# Nanobody replacements against a DUF4440 domain protein

The target is a DUF4440 domain-containing protein from Actinomycetota. Its binding site combines a helical face with neighboring strand and loop residues.

Target sequence: MALIDDLLELERGFWASAGTTSYYETHMSDNGLCVFSFGHLDKEGTKAGVESAGPWTHFDFNDIQVHVLDDHAATISYRADADRDGKPYRAMVTSVYSRATGKWQLVVHQQTELAET

Starting nanobody (VHH): QVQLQESGGGLVQTGGSLRLSCKASGRDFKYYAAAWSRQAPGKQREFVASIGPGGIKIYYSGSVKGRFTVSRDNAKETVYLQMNDLKPEDSAVYYCAATAAFLFGRDNDDYQYWGRGTQVTVSS

Folding the sequences together gives this model.
């Protein structure tokens, strides 16, 4: 299976798992970091945030790019187009993955919200 | 769950200042966005200000911008609202609110936890 397909499956899993924490327990590194316009969240803060915010009604990924850093590290970038309870959300996303432990885990995730102009 | 308790309300003359505090308990408050809203008799609850978990991103309503300052001290699990140049139309019950970081914003409907409120009365 191509690397892009593996990383996309992981990213779709994170977005599909909003409202619960079990996917984050398994697939986010213990030293992982999520970055948003409001600040940084570590793994525990990210789990609390997704549990409280609840699920996405719809999401889709566009303009997907993967960059291989080495045998154990890669990045995936895309535009997310999503909706939660009738409220649209669009962001440019970059995620950094490592498989140093033997499986791909999310190490850094950054969303740059696309604001109205 | 997060529990919120406001304090610092009272009676103050027009042009005066008050500082409200909101003490949080329960879950780690540093992971929550916080907000202040107010409600005068016969009116809908009005957004006043909000502050992100790290204290970096802040919103104000147009009616209070330049007069009110929201801040937070995560070590004390406390959010503050400094209210300067108070006017009679600022009289209301002021409520503290908190929500998940991802729901941070200016929409009262996105805030999941609410305090009981503290009365602010600005006399002429």
């Amino acid at each position: 299976m191509a690397l892009i397909d593996d990383l996309l499956e992981l990213e779709r899993g994170f977005w599909a798992s909003a409202g619960t924490t079990s996917y984050y327990e398994t697939h986010m590194s213990d030293n992982g970091l999520c970055v948003f316009s409001f600040g940084h969240l570590d793994k525990e803060g990210t789990k609390a945030g997704v549990e409280s915010a609840g699920p996405w009604t719809h999401f889709d990924f566009n303009d997907i790019q993967v960059h291989v850093l080495d045998d154990h590290a890669a990045t995936i970038s895309y535009r997310a187009d999503a909706d939660r309870d009738g409220k649209p959300y669009r962001a440019m996303v970059t995620s950094v993955y490592s498989r140093a432990t033997g499986k791909w885990q999310l190490v850094v995730h950054q969303q740059t919200e696309l604001a109205e102009t | 769950q997060v529990q919120l308790q406001e304090s610092g309300g009272g009676l103050v003359q027009t042009g005066g200042s008050l500082r409200l505090s909101c003490k949080a308990s329960g879950r780690d408050f540093k992971y929550y966005a916080a907000a202040w809203s107010r409600q005068a008799p016969g009116k809908q609850r009005e957004f006043v200000a909000s502050i992100g978990p790290g204290g970096i991103k802040i919103y104000y309503s147009g009616s209070v911008k330049g007069r009110f300052t929201v801040s937070r001290d995560n070590a004390k699990e406390t959010v503050y609202l400094q209210m300067n140049d108070l006017k009679p139309e600022d009289s209301a019950v002021y409520y503290c609110a908190a929500t998940a970081a991802f729901l941070f914003g200016r929409d009262n409907d996105d805030y999941q936890y609410w305090g009981r409120g503290t009365q602010v009365t600005v006399s002429s």

Numbering is sequential along each chain. All structures and binding effects here are computed, and however plausible, none has been measured.

The target's helix offers Gly45, Gly49, Ser52 and Ala53, beside hydrophobic Phe36, Phe38 and Leu41. The nanobody starts with CDR3 across this patch, CDR2 against Phe38 and CDR1 near Asp42 and Glu44. Each design is compared with the baseline, the best so far, and every replacement is in the nanobody.

## Arginine 27 to proline, alanine 101 to glutamate

This pair, in CDR1 and CDR3 respectively, is strongly disfavored by the calculation. Arg27 had a salt bridge to target Glu51 and Ala101 lay against Phe38; the variant cannot be placed reliably. Either the lost charge or an acid beside the aromatic ring could be responsible.

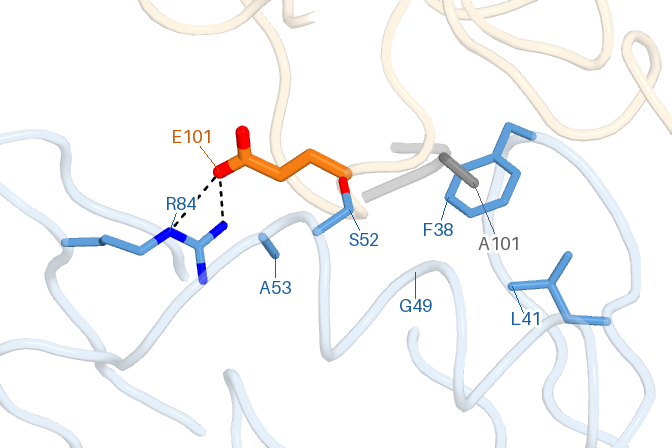
Alanine 101 to glutamate near Phe38, Leu41 and Gly49, with the old side chain gray, the new one orange and target residues blue. Here and below, any dashes link polar atoms that lie close in one sampled model; the text follows the consensus of the predictions, so the two can differ.

## Alanine 101 to valine

The calculation is indifferent to this replacement. Valine keeps alanine's contact with target Phe38, so a small branched group seems to fit. Elsewhere, nanobody Asp110 gains packing against Lys87, while Tyr31 loses its hydrogen bond to Asp42.

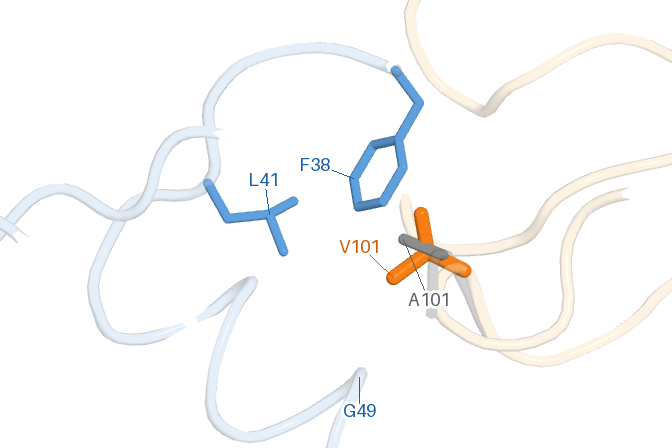
Alanine 101 to valine, with target Phe38, Leu41 and Gly49.

## Proline 53 to isoleucine

This CDR2 design is neither favored nor disfavored. Proline touched target Phe38; isoleucine also reaches Gly39 and Leu41, and the nanobody backbone at 53 and 54 now hydrogen-bonds to that of Phe38. These additions bring no predicted advantage.

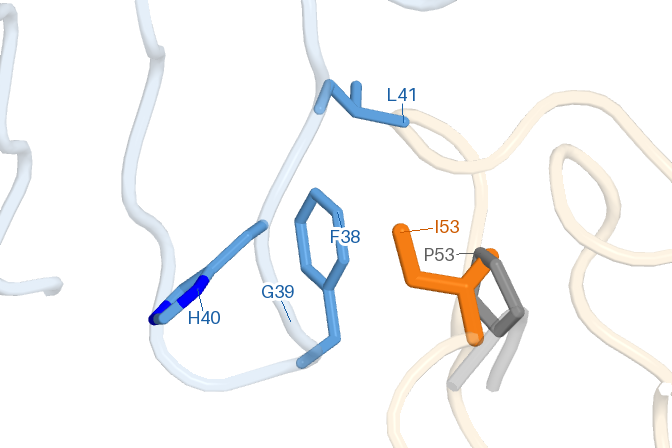
Proline 53 to isoleucine beside target Phe38, Gly39 and Leu41.

## Leucine 103 to phenylalanine

The calculation disfavors this CDR3 replacement. Leucine rested on target Ala53, and with phenylalanine the binding arrangement becomes uncertain. A rigid ring may fit that spot poorly.

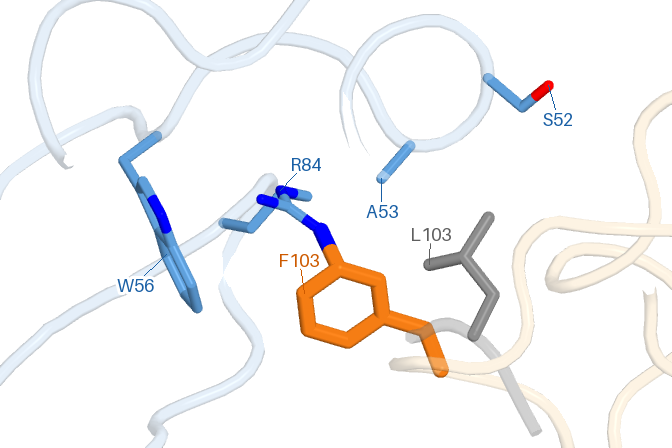
Leucine 103 to phenylalanine near target Ala53, Trp56 and Arg84.

## Tyrosine 31 to phenylalanine, phenylalanine 102 to tyrosine

Together, these CDR1 and CDR3 replacements are strongly disfavored, and no dependable complex emerges. Tyr31 had hydrogen-bonded to target Asp42, while Phe102 sat among Phe36, Phe38, Leu41 and the helix. Removing one hydroxyl or burying the other could each be costly.

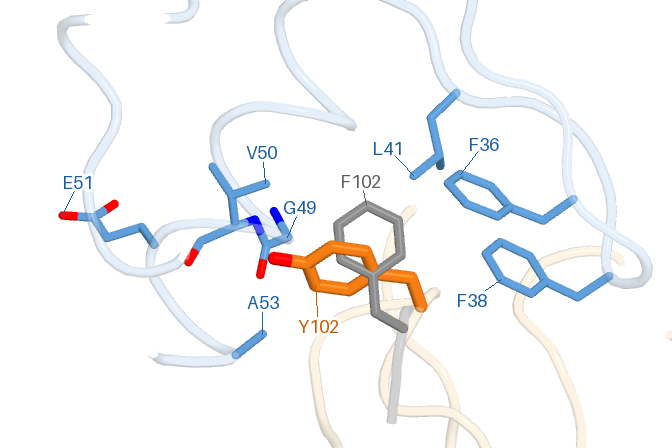
Phenylalanine 102 to tyrosine amid target Phe36, Phe38, Leu41 and Val50.

## Tyrosine 32 to phenylalanine

This CDR1 replacement leaves the calculated result about level. Either ring only grazes target Ser52, suggesting that the hydroxyl matters little in this arrangement.

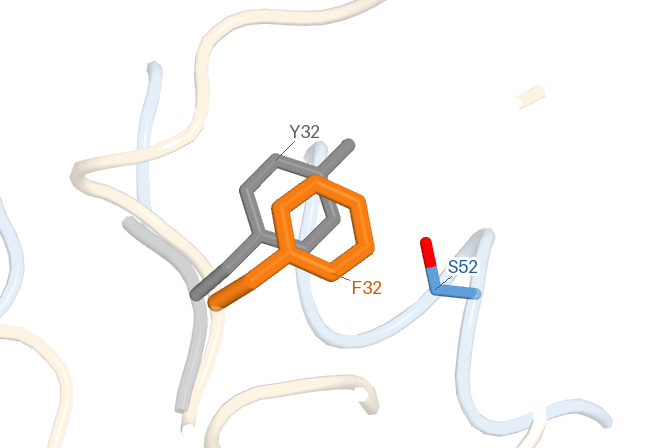
Tyrosine 32 to phenylalanine beside target Ser52.

## Leucine 103 to serine

Serine here is disfavored by the calculation. Leucine's contact with target Ala53 gives way to an unresolved placement. Since phenylalanine also fares worse, the position probably needs both leucine's hydrophobicity and its shape.

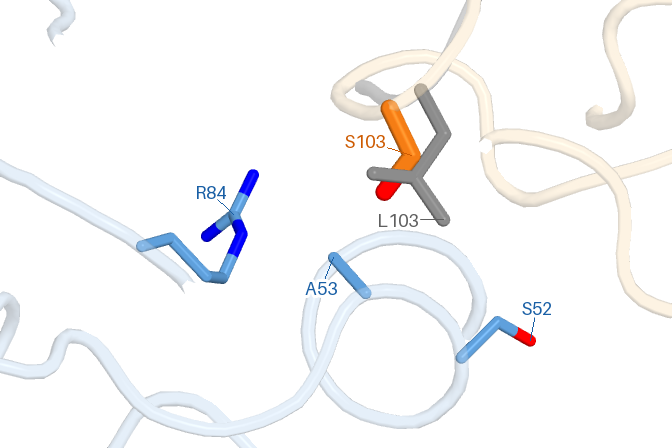
Leucine 103 to serine near target Ser52, Ala53 and Arg84.

## Aspartate 110 to glutamate

The calculation has no preference between these CDR3 acids. Both form a salt bridge with target Lys87, whose flexible side chain presumably accommodates the extra length.

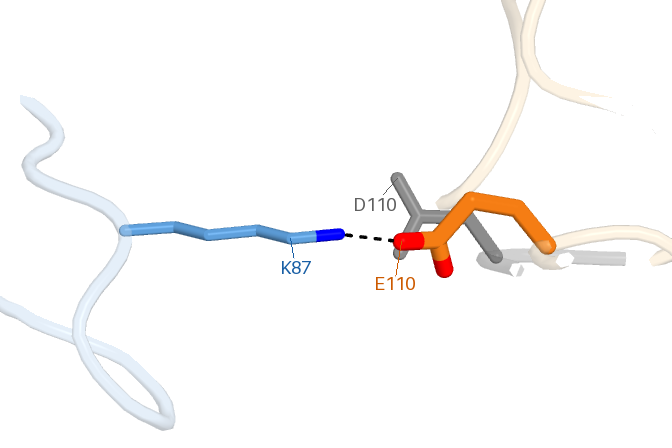
Aspartate 110 to glutamate opposite target Lys87.

## Alanine 101 to glycine

This design is disfavored, and its position on the target is unclear. Glycine removes the methyl group that met target Phe38 and may loosen CDR3. Valine, which preserves a nonpolar contact, was tolerated.

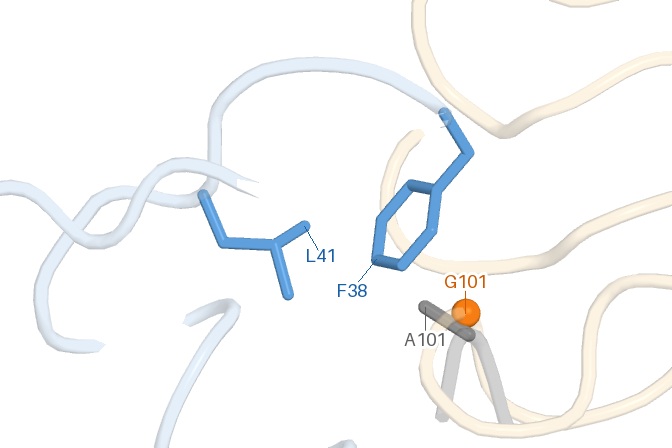
Alanine 101 to glycine near target Phe38 and Leu41.

## Proline 53 to methionine

The calculation disfavors methionine here. Proline's packing against target Phe38 is replaced by no trustworthy arrangement. Isoleucine was tolerated, so the difficulty may be methionine's length and flexibility.

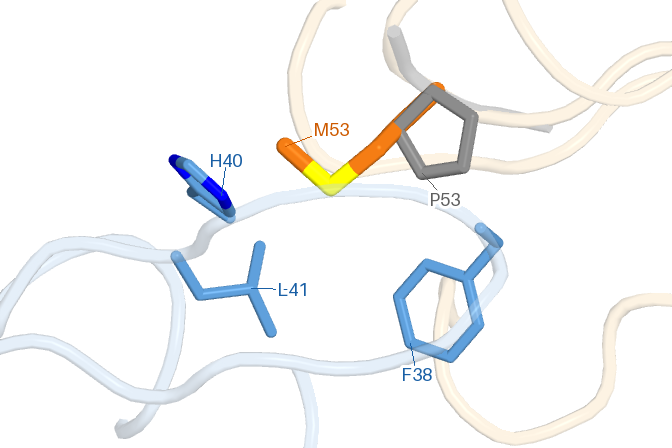
Proline 53 to methionine beside target Phe38, His40 and Leu41.

## Glycine 54 to aspartate, glutamine 112 to histidine

This CDR2 and CDR3 pair is neutral in the calculation. Gly54 skimmed target Phe38, and aspartate also brushes Gly39 and His40. Histidine loses glutamine's hydrogen bond to the Ser52 backbone and finds no lasting partner. The effects may be small or may cancel.

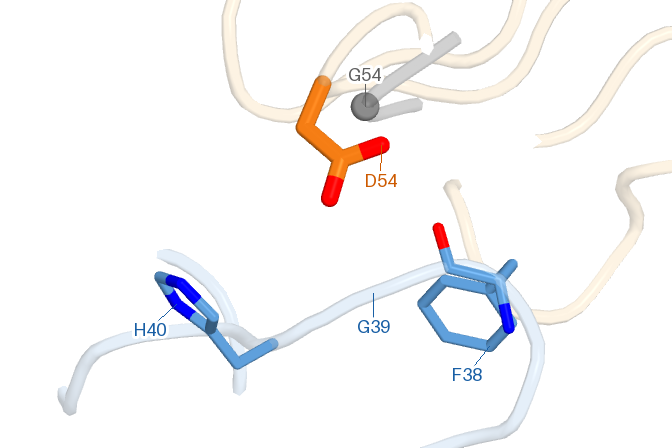
Glycine 54 to aspartate near target Phe38, Gly39 and His40.

## Alanine 100 to serine, alanine 101 to proline

These adjacent CDR3 replacements are strongly favored by the calculation and become the baseline. Serine retains alanine's packing on target Ser52 and Ala53 and adds a hydrogen bond to the Gly49 backbone. Proline extends the Phe38 contact to Leu41 and Gly49, and may stiffen the loop. Neither is tested alone, so the gain belongs to the pair.

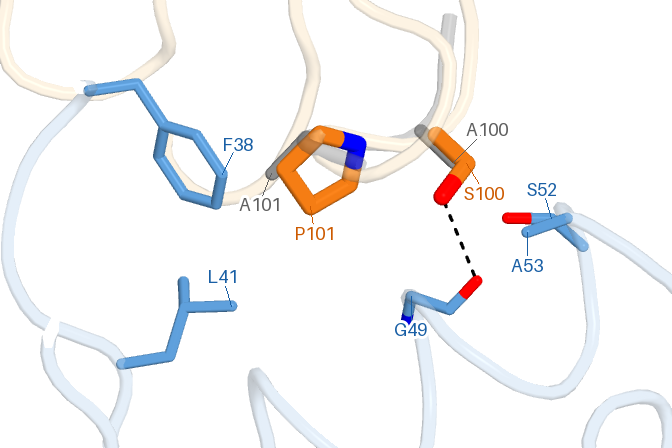
Alanine 100 to serine and alanine 101 to proline against target Phe38, Leu41, Gly49, Ser52 and Ala53.

## Proline 101 to arginine, leucine 103 to glycine

The calculation strongly disfavors this design and cannot settle on a complex. Pro101 had met target Phe38, Leu41 and Gly49, while Leu103 touched Ala53 and Arg84. A bulky charge in a tight spot and the loss of leucine's packing are both plausible causes.

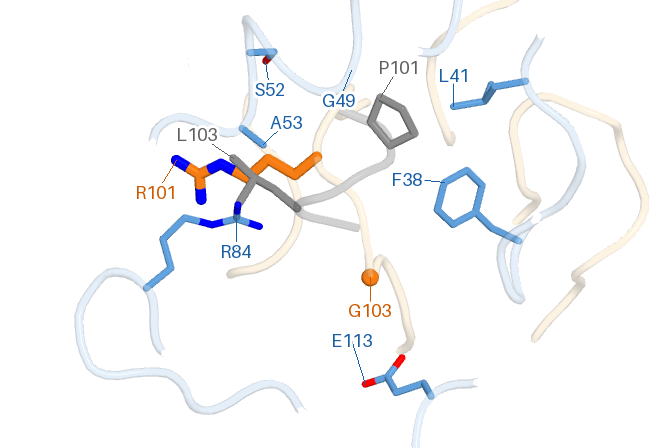
Proline 101 to arginine and leucine 103 to glycine near target Phe38, Leu41, Ala53 and Arg84.

## Aspartate 28 to isoleucine

This CDR1 replacement is favored and joins the baseline. Aspartate had no persistent target partner, whereas isoleucine lightly touches Ala48. That contact hardly explains the gain; removing an acid near an acidic part of the target may contribute.

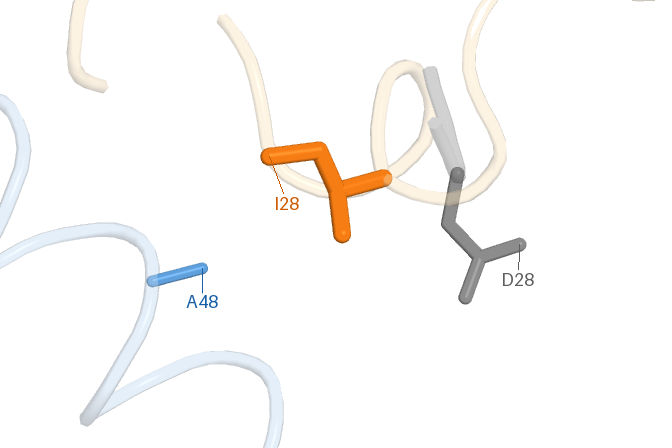
Aspartate 28 to isoleucine beside target Ala48.

## Tyrosine 32 to phenylalanine, with Ile28, Ser100 and Pro101

On this baseline the calculation favors the replacement, and it is carried forward. Tyrosine only grazed target Ser52, but phenylalanine packs against Ala48 and Ser52. Nanobody Ser100 also gains packing on Gly49, and Gln112 another hydrogen bond to Ser52. The same replacement was neutral earlier, so the intervening changes may let the ring sit closer.

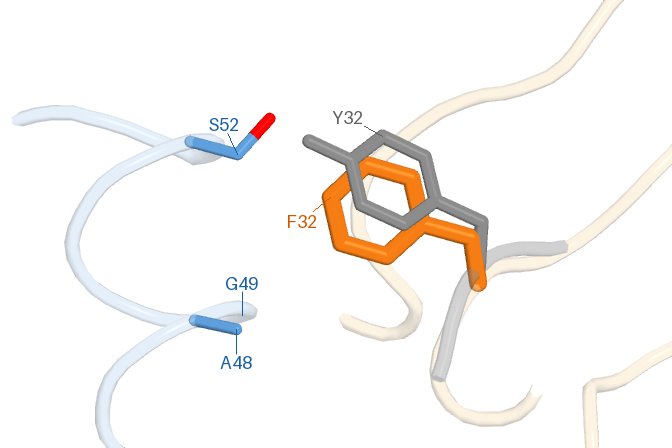
Tyrosine 32 to phenylalanine with target Ala48, Gly49 and Ser52.

## Phenylalanine 102 to isoleucine

This design is strongly disfavored by the calculation. Isoleucine keeps target Gly49, Val50 and Ala53 but loses Phe36, Phe38 and Leu41. Although nanobody Pro101 picks up Leu41, Tyr31 loses it, and the Arg27 salt bridge to Glu44 and Lys57 hydrogen bond to Ser37 disappear. The phenyl ring appears to anchor the wider interface.

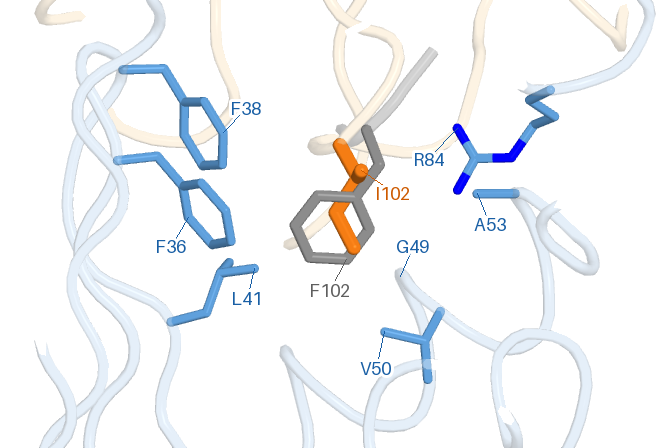
Phenylalanine 102 to isoleucine among target Phe36, Phe38, Leu41 and Val50.

## Proline 101 to arginine, phenylalanine 102 to serine

The calculation strongly disfavors this pair, yielding no credible placement. It removes proline from target Phe38 and Gly49, and the phenyl ring from its hydrophobic patch. Charged and polar substitutes probably suit this surface poorly, though their effects cannot be separated.

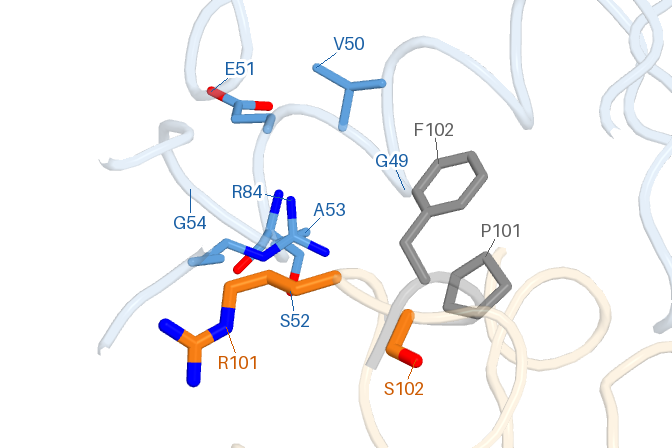
Proline 101 to arginine and phenylalanine 102 to serine, overlaid on the earlier design's pose near target Gly49, Val50 and Ala53.

## The resulting design and what the target wants

The best design carries Ile28, Phe32, Ser100 and Pro101. It is strongly favored over the start, and its interface is predicted with confidence.

Final sequence: QVQLQESGGGLVQTGGSLRLSCKASGRIFKYFAAAWSRQAPGKQREFVASIGPGGIKIYYSGSVKGRFTVSRDNAKETVYLQMNDLKPEDSAVYYCAATSPFLFGRDNDDYQYWGRGTQVTVSS

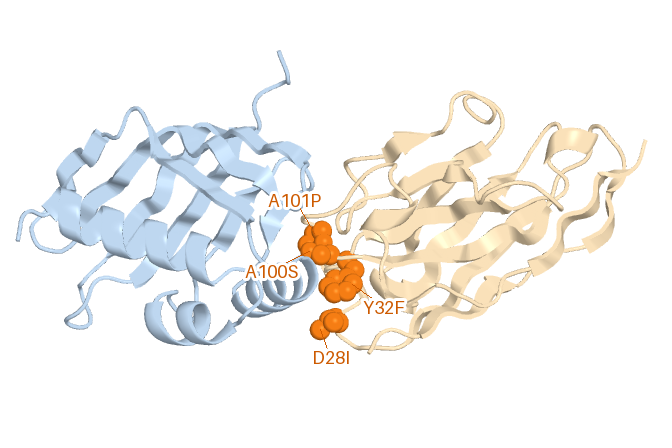
The whole final complex, with the target pale blue, the nanobody pale orange and side chains that differ from the start as orange spheres.

The predictions favor a CDR3 built around Phe102, bridging the target's helix and its Phe36, Phe38 and Leu41 patch. Beside it, they favor Ser100 and Pro101 together, pairing a small hydrogen-bond donor with a compact nonpolar ring, and Leu103 against target Ala53.

In CDR1, they favor hydrophobic Ile28 and, in this setting, Phe32 against target Ala48. The modelled rim keeps nanobody Tyr31 bonded to Asp42 and Glu44, Arg27 paired with Glu44, and acids at 107 and 110 facing Lys87. Either acid serves at 110, and proline or isoleucine at 53.

The predictions argue against isoleucine at 102, phenylalanine or serine at 103, glycine at 101 and methionine at 53. Charges at 101 and polar groups at 102 also look risky, although they appear only alongside other replacements.